Student: What surface does this binder cover? The target is a bacterial TfoX N-terminal domain-containing protein, possibly just one domain of it.

Target sequence: MSRQFADHICDVLSPLGPVTARAMFGGFGIYLDGLMFGLIAWDTLFLKADDGNRAMFEDAGAARFKPWEDRPMTMPYWEVPADVLEDGAQLCAWGRAAFDAALRTRKPKSKRTGKGRR

Starting nanobody: QVQLQESGGGLVMTGGSLRLSCAVSGRTFSIFAIAWFRQAPGKEREFVSGMSWIFGGTYSADSVKDRFTISRDKTKNTVYLQMNSLKPEDTAVYYCAAQEDIERPGITPPGVYDYWGQGTQVTVSS

Computed backbone of the complex, before any changes:
């Protein structure tokens, strides 16, 4: 996994605005306006989805990001198909949809007692 | 919720070694990353070293990256900090912290960590 891939993704998505990649342990988060809408792990780009854009991933047969092999945990990030990744216009369209999903599902920080729950 | 318990602190001579342990309990599969912080008297809490609980990636502060190694034992839900070549400036209370919200930006700010242990004292003498 390399910073070069993350930088490339941000460059391709630049029509959306000042998209940045921020390092995380073992990967990168992809952000616009302080909101994460993509994630890079294992040299693979995943984009955020909710009910509004999930069908595009399902129709493409894309896998959902599963950080645990031995547990039922999943996250609302889906693998971007290779043909989308190689087409800048398509990647921007999918990235826009992912950012819109992130906006629709953004939760205010209301759990001030710091306790579990998600 | 998640609970963190540090152990392994103590007094050690300059040049010595210690291994700190952070036992993680509760809803451990909700944890994305575990990190060690330290706080010396009169100073801000500072990031030392951290790792993904999921992906295995690690990151250490420049001041310790050649001397400290973070690791985990997945079977015990435990994260270790191996500290070698200790110096007096490493004297601090060491805290274990857990990050649950992968979408919060940053690795090193204390504010991105949701759960904290109570700390273990490390004292490095001449």
């Amino acid at each position: 996994m390399s910073r070069q891939f993350a930088d490339h993704i941000c460059d391709v998505l630049s029509p959306l605005g000042p998209v940045t990649a921020r390092a995380m342990f073992g990967g990168f988060g992809i952000y616009l306006d302080g909101l994460m809408f993509g994630l890079i792990a294992w040299d693979t780009l995943f984009l955020k989805a909710d009910d509004g854009n999930r069908a595009m991933f399902e129709d493409a047969g894309a896998a959902r990001f599963k950080p645990w092999e031995d547990r039922p945990m999943t996250m609302p990030y889906w693998e971007v198909p290779a043909d989308v990744l190689e087409d800048g216009a398509q990647l921007c369209a999918w990235g826009r949809a992912a950012f819109d999903a992130a906006l629709r599902t953004r939760k205010p920080k209301s759990k001030r007692t710091g306790k579990g729950r998600r | 919720q998640v609970q963190l318990q540090e152990s392994g602190g103590g007094l050690v001579m300059t040049g010595g070694s210690l291994r700190l342990s952070c036992a993680v309990s509760g809803r451990t599969f909700s944890i994305f990353a575990i990190a060690w912080f330290r706080q010396a008297p009169g100073k801000e809490r500072e990031f030392v070293s951290g790792m993904s609980w999921i992906f295995g990636g690690t990151y250490s502060a420049d001041s310790v990256k050649d001397r400290f190694t973070i690791s985990r034992d997945k079977t015990k839900n435990t994260v270790y900090l191996q500290m070698n070549s200790l110096k007096p400036e490493d004297t601090a209370v060491y805290y274990c912290a857990a990050q649950e919200d992968i979408e919060r930006p940053g690795i090193t700010p204390p504010g991105v960590y949701d759960y904290w242990g109570q700390g273990t004292q490390v004292t490095v003498s001449s």

Tutor: It covers several strands and their neighbouring loops. Numbering runs sequentially along each chain, without an antibody scheme. The target's Phe25 lies against binder Ala33, Phe47, Ser52, Tyr59 and Ile107. The binder's CDR2 loop also reaches target Phe65, Pro67 and Trp68, while CDR3 meets target Tyr31, Lys48 and Tyr77. Every structure and outcome here is computed, with nothing measured in a laboratory. Each trial alters the incumbent, meaning the best design so far.

Student: What happens in the first trial, with p.Glu103Gln and p.Tyr115Lys in CDR3?

Tutor: The pair is predicted to diminish binding greatly. Binder Glu103 forms a salt bridge with target Lys48 and hydrogen bonds with target Tyr77 and Tyr31, the latter involving backbone. Binder Tyr115 has no stable contact. The variant cannot be placed reliably. Losing the charge opposite Lys48 is a plausible cause, though neither substitution is tested alone.

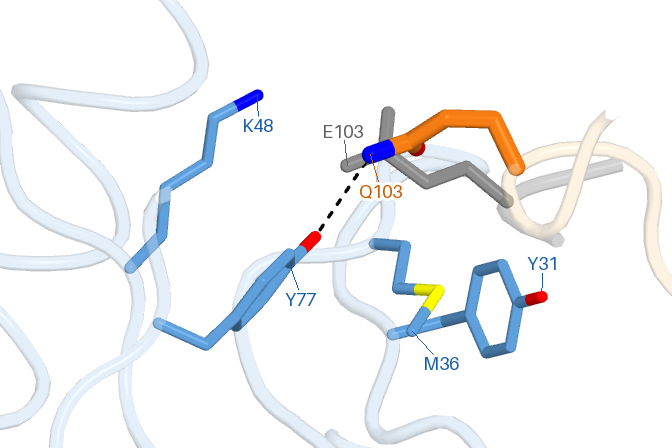
Binder p.Glu103Gln is shown with target Tyr31, Met36, Lys48 and Tyr77, with the old side chain gray, the new one orange and target residues blue. The close-ups each come from a single predicted structure, whose polar contacts are dashed; some don't hold up in repeat predictions, and the text doesn't count them.

Student: What about p.Tyr113Asp, also in CDR3?

Tutor: It is predicted to diminish binding. Binder Tyr113 only grazes target Phe25, yet aspartate leaves no dependable arrangement. That light contact hardly explains the result, although a charge may be unwelcome near the ring.

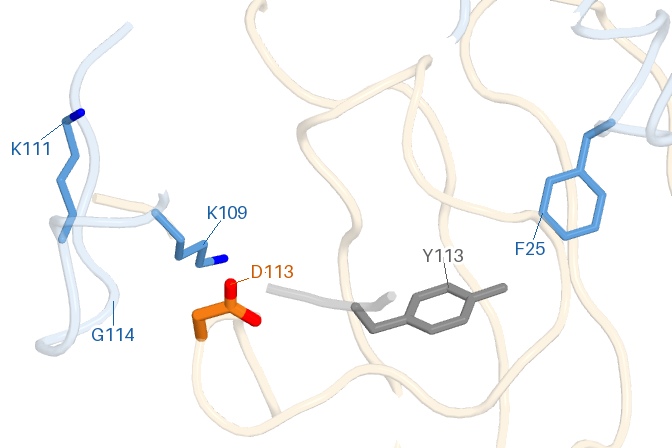
Binder p.Tyr113Asp is laid onto the earlier pose beside target Phe25, Lys109 and Lys111.

Student: And p.Phe29Val, p.Ile54Tyr and p.Glu103Asp, one in each CDR?

Tutor: Together they are predicted to diminish binding. Binder Phe29 rests against target Arg71, and binder Ile54 against target Pro67 and Trp68. The new contacts are uncertain. Valine offers less surface, tyrosine needs more room, and aspartate keeps the charge with less reach toward target Lys48, so any could contribute.

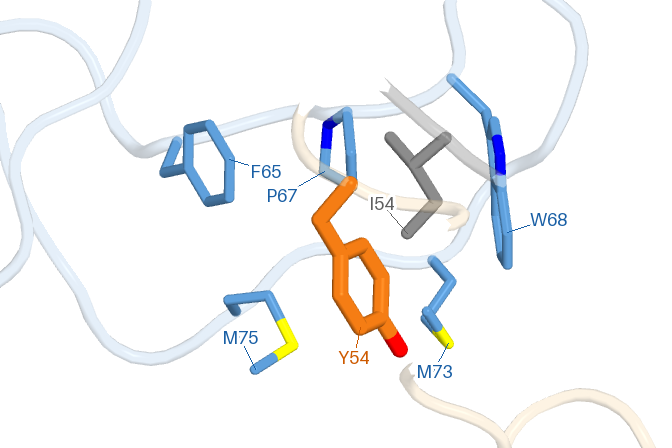
Binder p.Ile54Tyr appears with target Phe65, Pro67 and Trp68.

Student: How do p.Trp53Tyr in CDR2 and p.Ile107Phe in CDR3 fare?

Tutor: Predicted binding is essentially unchanged, so the starting design remains the incumbent. Like isoleucine, binder Phe107 covers target Ala23, Met24 and Phe25. The smaller ring at binder position 53 only brushes target Trp68, where tryptophan nestles against it, and binder Phe55 loses target Trp42.

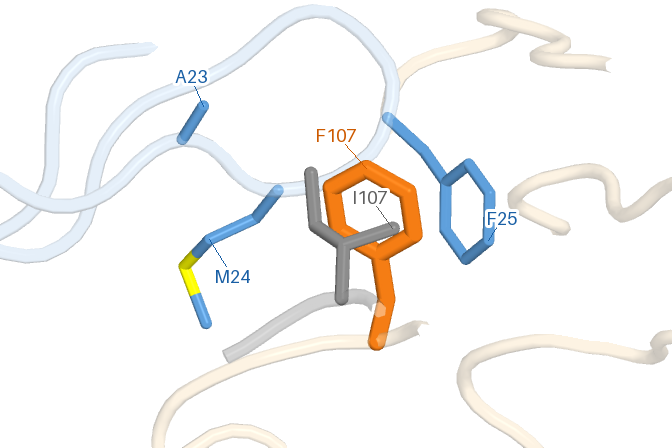
Binder p.Ile107Phe is drawn beside target Ala23, Met24 and Phe25.

Student: What does p.Ile107Gln do?

Tutor: It is predicted to boost binding, and this variant becomes the incumbent. Glutamine keeps isoleucine's contacts with target Ala23, Met24 and Phe25 and adds a hydrogen bond to the Phe25 backbone. Binder Gly57 also gains a backbone-to-backbone bond with Phe25, and binder Phe55 reaches target Gly27. The amide appears to satisfy a polar backbone group that a hydrocarbon can only cover.

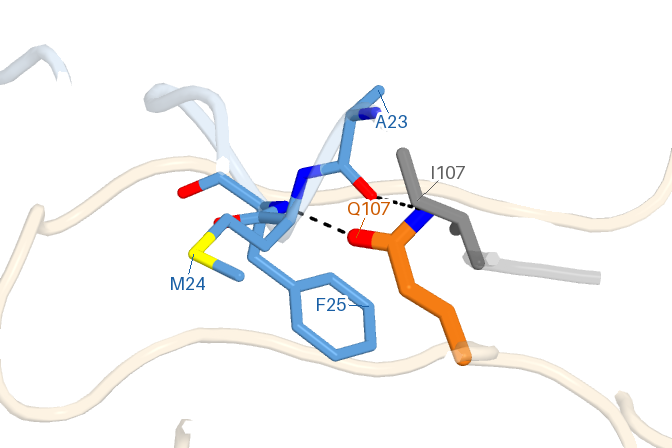
Binder p.Ile107Gln is drawn beside target Ala23, Met24 and Phe25.

Student: What follows from p.Gly50Asp in CDR2?

Tutor: This is predicted to diminish binding sharply. Binder Gly50 just skims target Phe25, and no credible complex emerges with aspartate. Glycine probably leaves space for the ring, whereas aspartate brings bulk and a charge that is costly to bury.

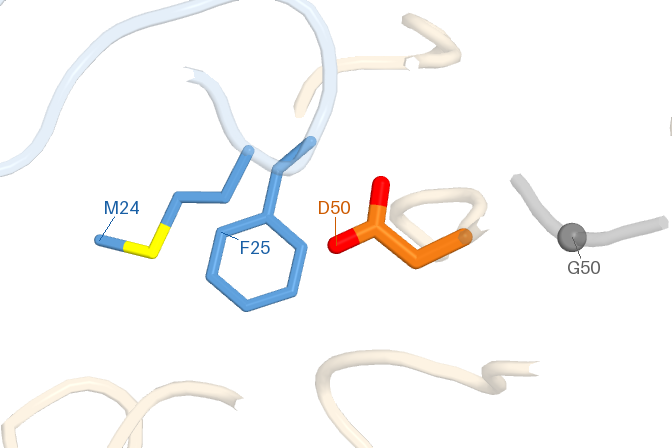
Binder p.Gly50Asp appears with target Met24 and Phe25.

Student: Suppose CDR2 takes p.Gly50Phe, p.Phe55Met and p.Gly56Glu together?

Tutor: That set is predicted to diminish binding greatly. In the incumbent, Gly50 borders target Phe25, while binder Phe55 lies against target Met24, Gly26, Gly27, Ala41 and Phe65. Binder Gly56 has no lasting contact. The variant's placement is unresolved. Crowding at position 50 would fit the previous trial, but the other substitutions may matter too.

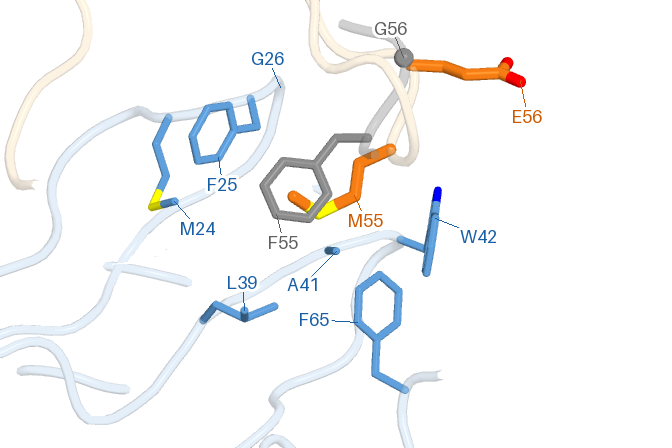
Binder p.Phe55Met and p.Gly56Glu are shown with target Met24, Phe25, Trp42 and Phe65.

Student: And p.Ile31Leu in CDR1?

Tutor: It is predicted to leave binding about the same, and it is not kept. Both side chains make only glancing contact with target Trp68, so reshaping this hydrocarbon seems to matter little.

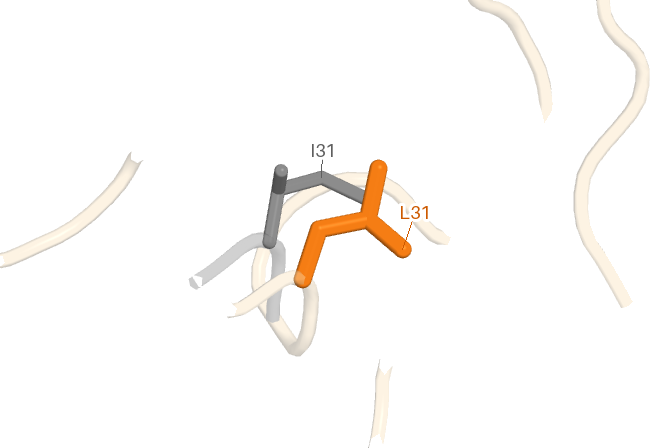
Binder p.Ile31Leu is shown with no target residue close enough to draw.

Student: How does p.Gln107Tyr compare with the incumbent?

Tutor: Tyrosine is predicted to diminish binding. It still touches target Ala23 and Phe25 but loses Met24 and the bond to the Phe25 backbone. Binder Gly57 loses its bond too, and binder Phe55 parts from target Met24 and Gly27. Binder Tyr59 gains packing and a hydrogen bond with Met24, apparently without making up the difference. The rigid ring probably cannot position its polar group as glutamine does.

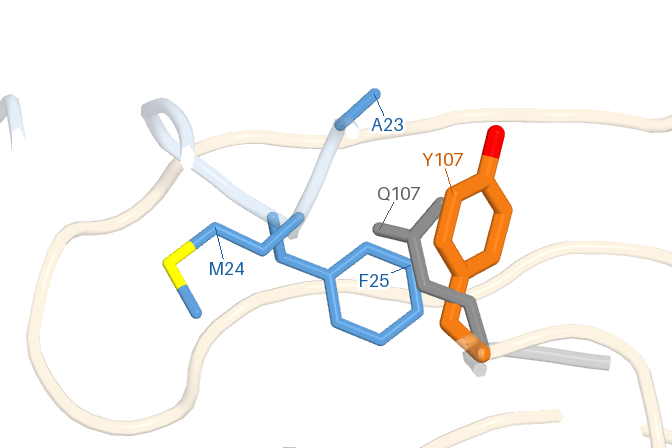
Binder p.Gln107Tyr is drawn beside target Ala23, Met24 and Phe25.

Student: What about p.Phe55Gln in CDR2 with p.Asp101Tyr in CDR3?

Tutor: They are predicted to diminish binding severely. Binder Phe55 occupies a largely nonpolar patch around target Met24, Ala41 and Phe65, while binder Asp101 has no regular partner on the target. The variant finds no convincing fit. A polar amide may suit that patch poorly, though the tyrosine could also disturb CDR3.

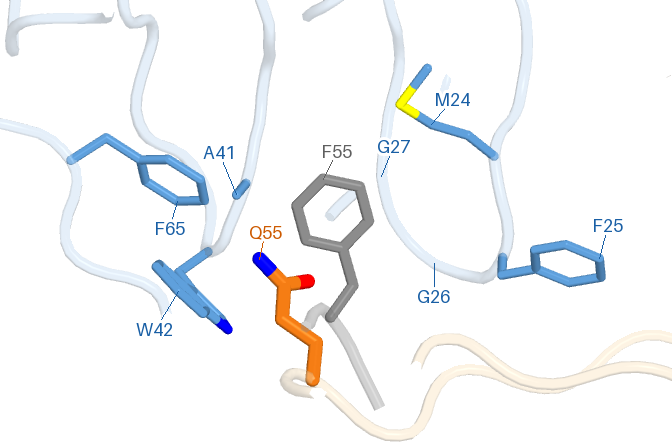
Binder p.Phe55Gln is laid onto the earlier pose near target Met24, Ala41 and Phe65.

Student: And p.Phe55Met with p.Tyr113His?

Tutor: This pairing is predicted to diminish binding greatly, leaving the new contacts undefined. It removes the binder's ring from the patch by target Phe65 and alters a light contact with target Phe25. Methionine is still hydrophobic, so that property alone may not suffice. However, position 113 is already sensitive to aspartate and could be responsible here.

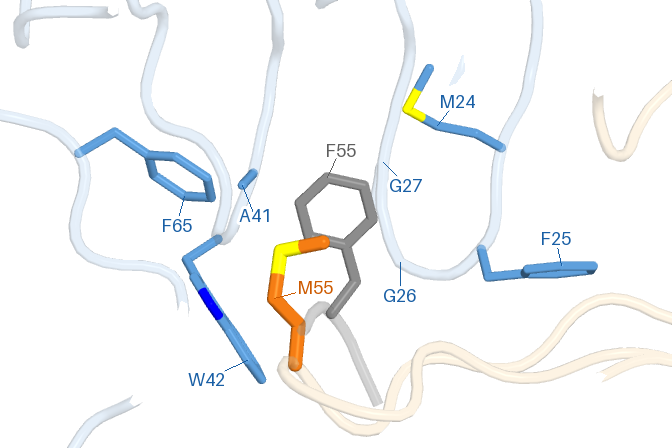
Binder p.Phe55Met appears with target Met24, Ala41, Trp42 and Phe65.

Student: What comes of p.Gly50Ala, p.Ile54Asp and p.Gly57Lys, all in CDR2?

Tutor: The trio is predicted to diminish binding steeply. Binder Ile54 sits against target Phe65, Pro67 and Trp68, and both glycines adjoin target Phe25, with Gly57 bonded to its backbone. No trustworthy arrangement remains. Aspartate would put charge against nonpolar rings, and side chains replacing the glycines could obstruct a close approach.

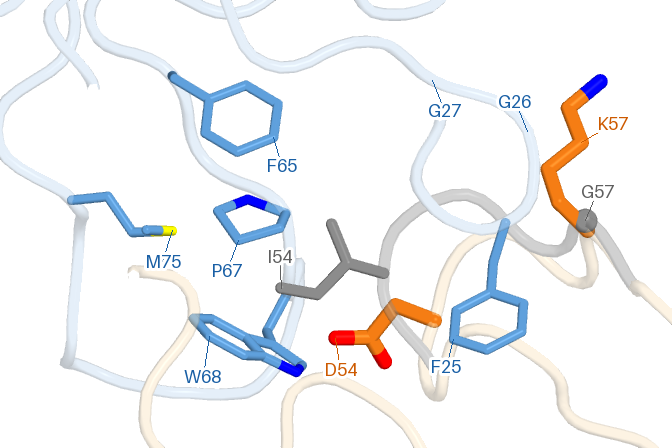
Binder p.Ile54Asp and p.Gly57Lys are laid onto the earlier pose near target Phe25, Phe65, Pro67 and Trp68.

Student: How about p.Asp101Lys and p.Glu103Arg in CDR3?

Tutor: These are predicted to diminish binding by a large margin. Both reverse a charge, but only binder Glu103 has steady target contacts to lose. Repulsion between arginine and target Lys48 is a reasonable inference, although the variant's position is too uncertain to show it.

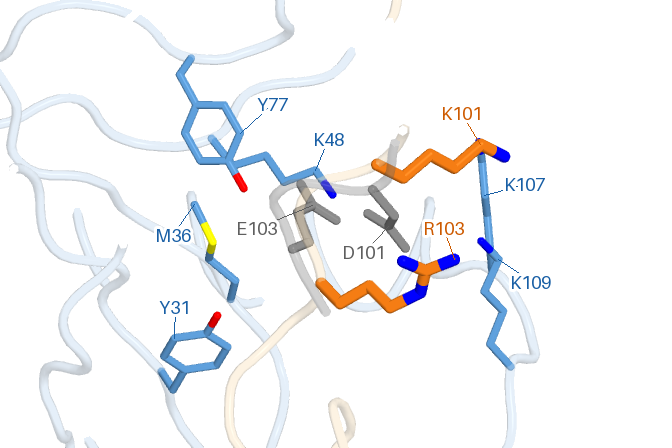
Binder p.Glu103Arg and p.Asp101Lys are laid onto the earlier pose near target Lys48, Tyr77, Lys107 and Lys109.

Student: What happens with p.Phe29Tyr in CDR1, plus p.Trp53Leu and p.Phe55Leu in CDR2?

Tutor: The combination is predicted to boost binding, and all three join Gln107 in the incumbent. Binder Tyr29 keeps target Arg71 but drops Met73. Binder position 53 has no steady contact just before or after this change. Binder Leu55 retains target Met24, Gly26 and Phe65, exchanging Gly27 and Ala41 for Trp42. A compact, branched hydrophobe may fit well there, but the contacts do not reveal which substitution helps.

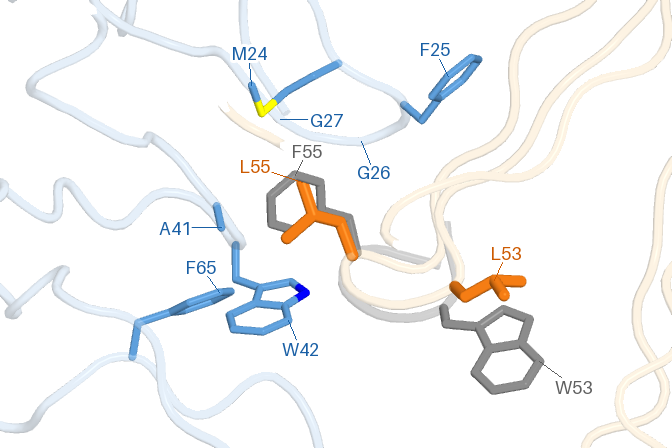
Binder p.Phe55Leu and p.Trp53Leu are shown with target Met24, Gly26, Trp42 and Phe65.

Student: And p.Ile102Ser, p.Val112Phe and p.Asp114Glu in CDR3?

Tutor: They are predicted to diminish binding heavily. Binder Ile102 lies against target Met24 and Met75. Binder Val112 makes no consistent contact, and Asp114 only brushes the target's Lys111, Arg112 and Thr113. The variant has no reliable placement. Small, polar serine would probably cover the methionines poorly, though its effect is not isolated.

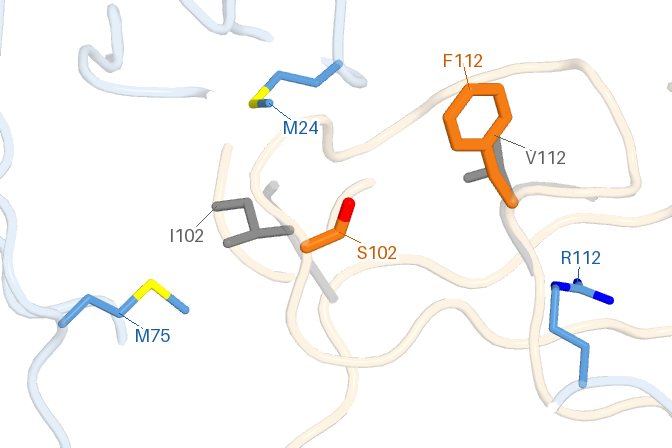
Binder p.Ile102Ser and p.Val112Phe are laid onto the earlier pose near target Met24, Met75 and Arg112.

Student: What does p.Leu55Tyr do alone?

Tutor: It is predicted to diminish binding. Tyrosine hydrogen-bonds to the target's Met24 backbone and touches Gly27, Ala41 and Trp42, but gives up leucine's packing with Met24, Gly26 and Phe65. The binder shifts: its Phe32 gains target Phe25, while its Ser52 and Gly57 lose their hold on that residue. Accommodating the longer side chain seems to cost more than the new bond returns.

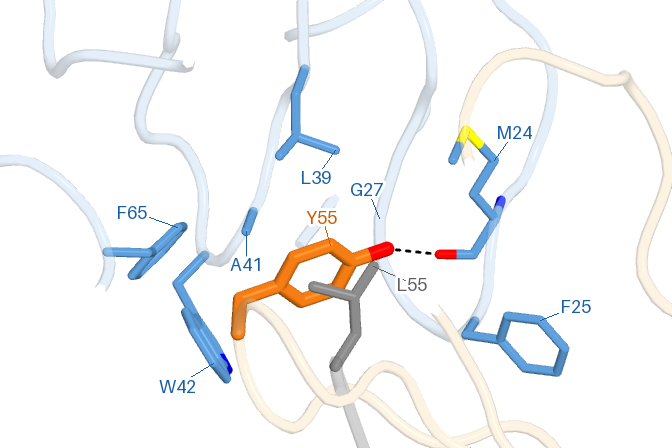
Binder p.Leu55Tyr appears with target Met24, Gly27, Ala41 and Trp42.

Student: What about p.Gly57Val in CDR2 with p.Pro110Arg and p.Gly111Ala in CDR3?

Tutor: This set is predicted to diminish binding greatly. Binder Gly57 and Gly111 make backbone hydrogen bonds with target Phe25 and Arg112 respectively, while binder Pro110 has no settled contact. The new geometry is unclear. Glycine permits unusual backbone angles and proline restricts them, so any of these substitutions might reshape a loop.

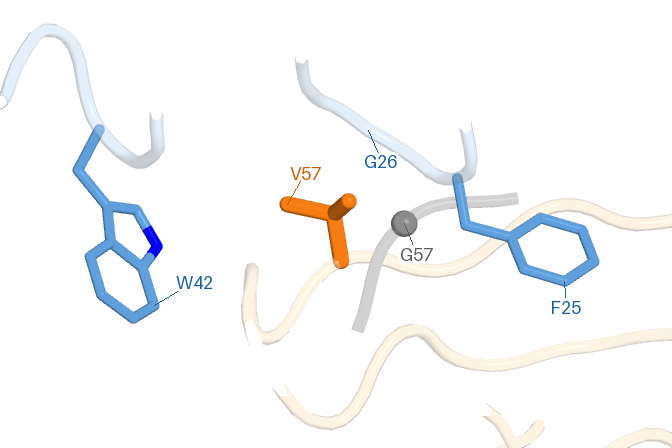
Binder p.Gly57Val is drawn beside target Phe25, Gly26 and Trp42.

Student: And p.Phe32Gly in CDR1 with p.Glu100Val in CDR3?

Tutor: The two are predicted to boost binding, and both are kept. Binder Phe32 leans on target Met24, whereas glycine merely grazes target Arg71. Binder position 100 has no steady contact either way. The binder shifts, bringing its Tyr29 against target Pro72 and forming backbone hydrogen bonds from its Ile31 to target Arg71 and its Leu53 to target Glu69. Binder Gly57 loses its bond to target Phe25, and binder Gln107 leaves target Ala23. Removing the ring may allow this resettling, but valine could contribute.

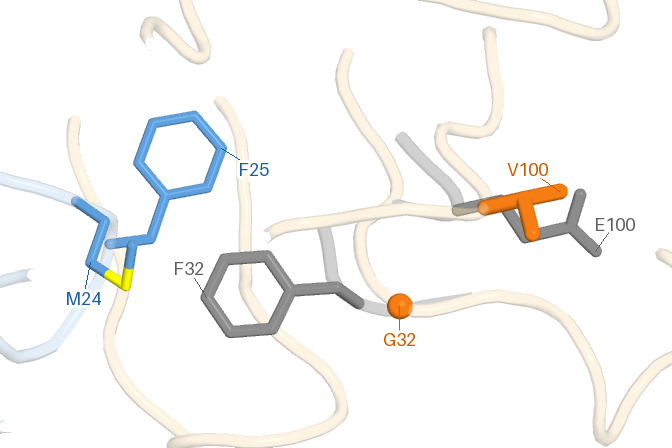
Binder p.Phe32Gly and p.Glu100Val are shown with target Met24 and Phe25.

Student: Which design is best overall?

Tutor: It is this incumbent, carrying p.Phe29Tyr, p.Phe32Gly, p.Trp53Leu, p.Phe55Leu, p.Glu100Val and p.Ile107Gln. Together they are predicted to boost binding greatly over the start, with moderate confidence in the modelled interface.

Final sequence: QVQLQESGGGLVMTGGSLRLSCAVSGRTYSIGAIAWFRQAPGKEREFVSGMSLILGGTYSADSVKDRFTISRDKTKNTVYLQMNSLKPEDTAVYYCAAQVDIERPGQTPPGVYDYWGQGTQVTVSS

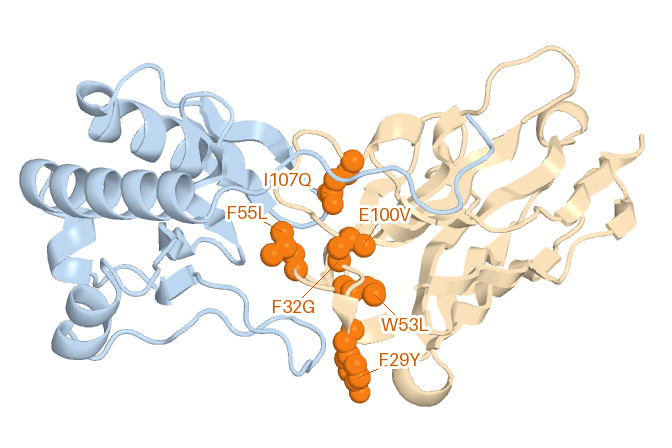
The whole final complex shows the target in pale blue and the binder in pale orange, with side chains that differ from the start as orange spheres.

Student: So what does this target want from a binder?

Tutor: The predictions favor surrounding target Phe25 with binder Ala33, Phe47, Ser52 and Tyr59, while the amide of binder Gln107 bonds to its backbone. They favor branched hydrophobes at binder positions 54, 55 and 102 for the patch around target Met24, Phe65 and Met75, and glutamate at binder position 103 facing target Lys48 and Tyr77. Much of that evidence comes from combined substitutions.

The favored design also engages the target loop from Trp68 to Pro72, through backbone bonds at binder positions 29, 31, 53 and 54 and a salt bridge from framework Arg72 to target Glu69. Glycine at binder position 32 may make room for this fit.

On the binder, the predictions argue against tyrosine at 55 or 107 and aspartate at 50 or 113. More tentatively, they favor keeping glycine at 50 and 57, avoiding polar side chains at 54, 55 and 102, and preserving both the length and negative charge of Glu103.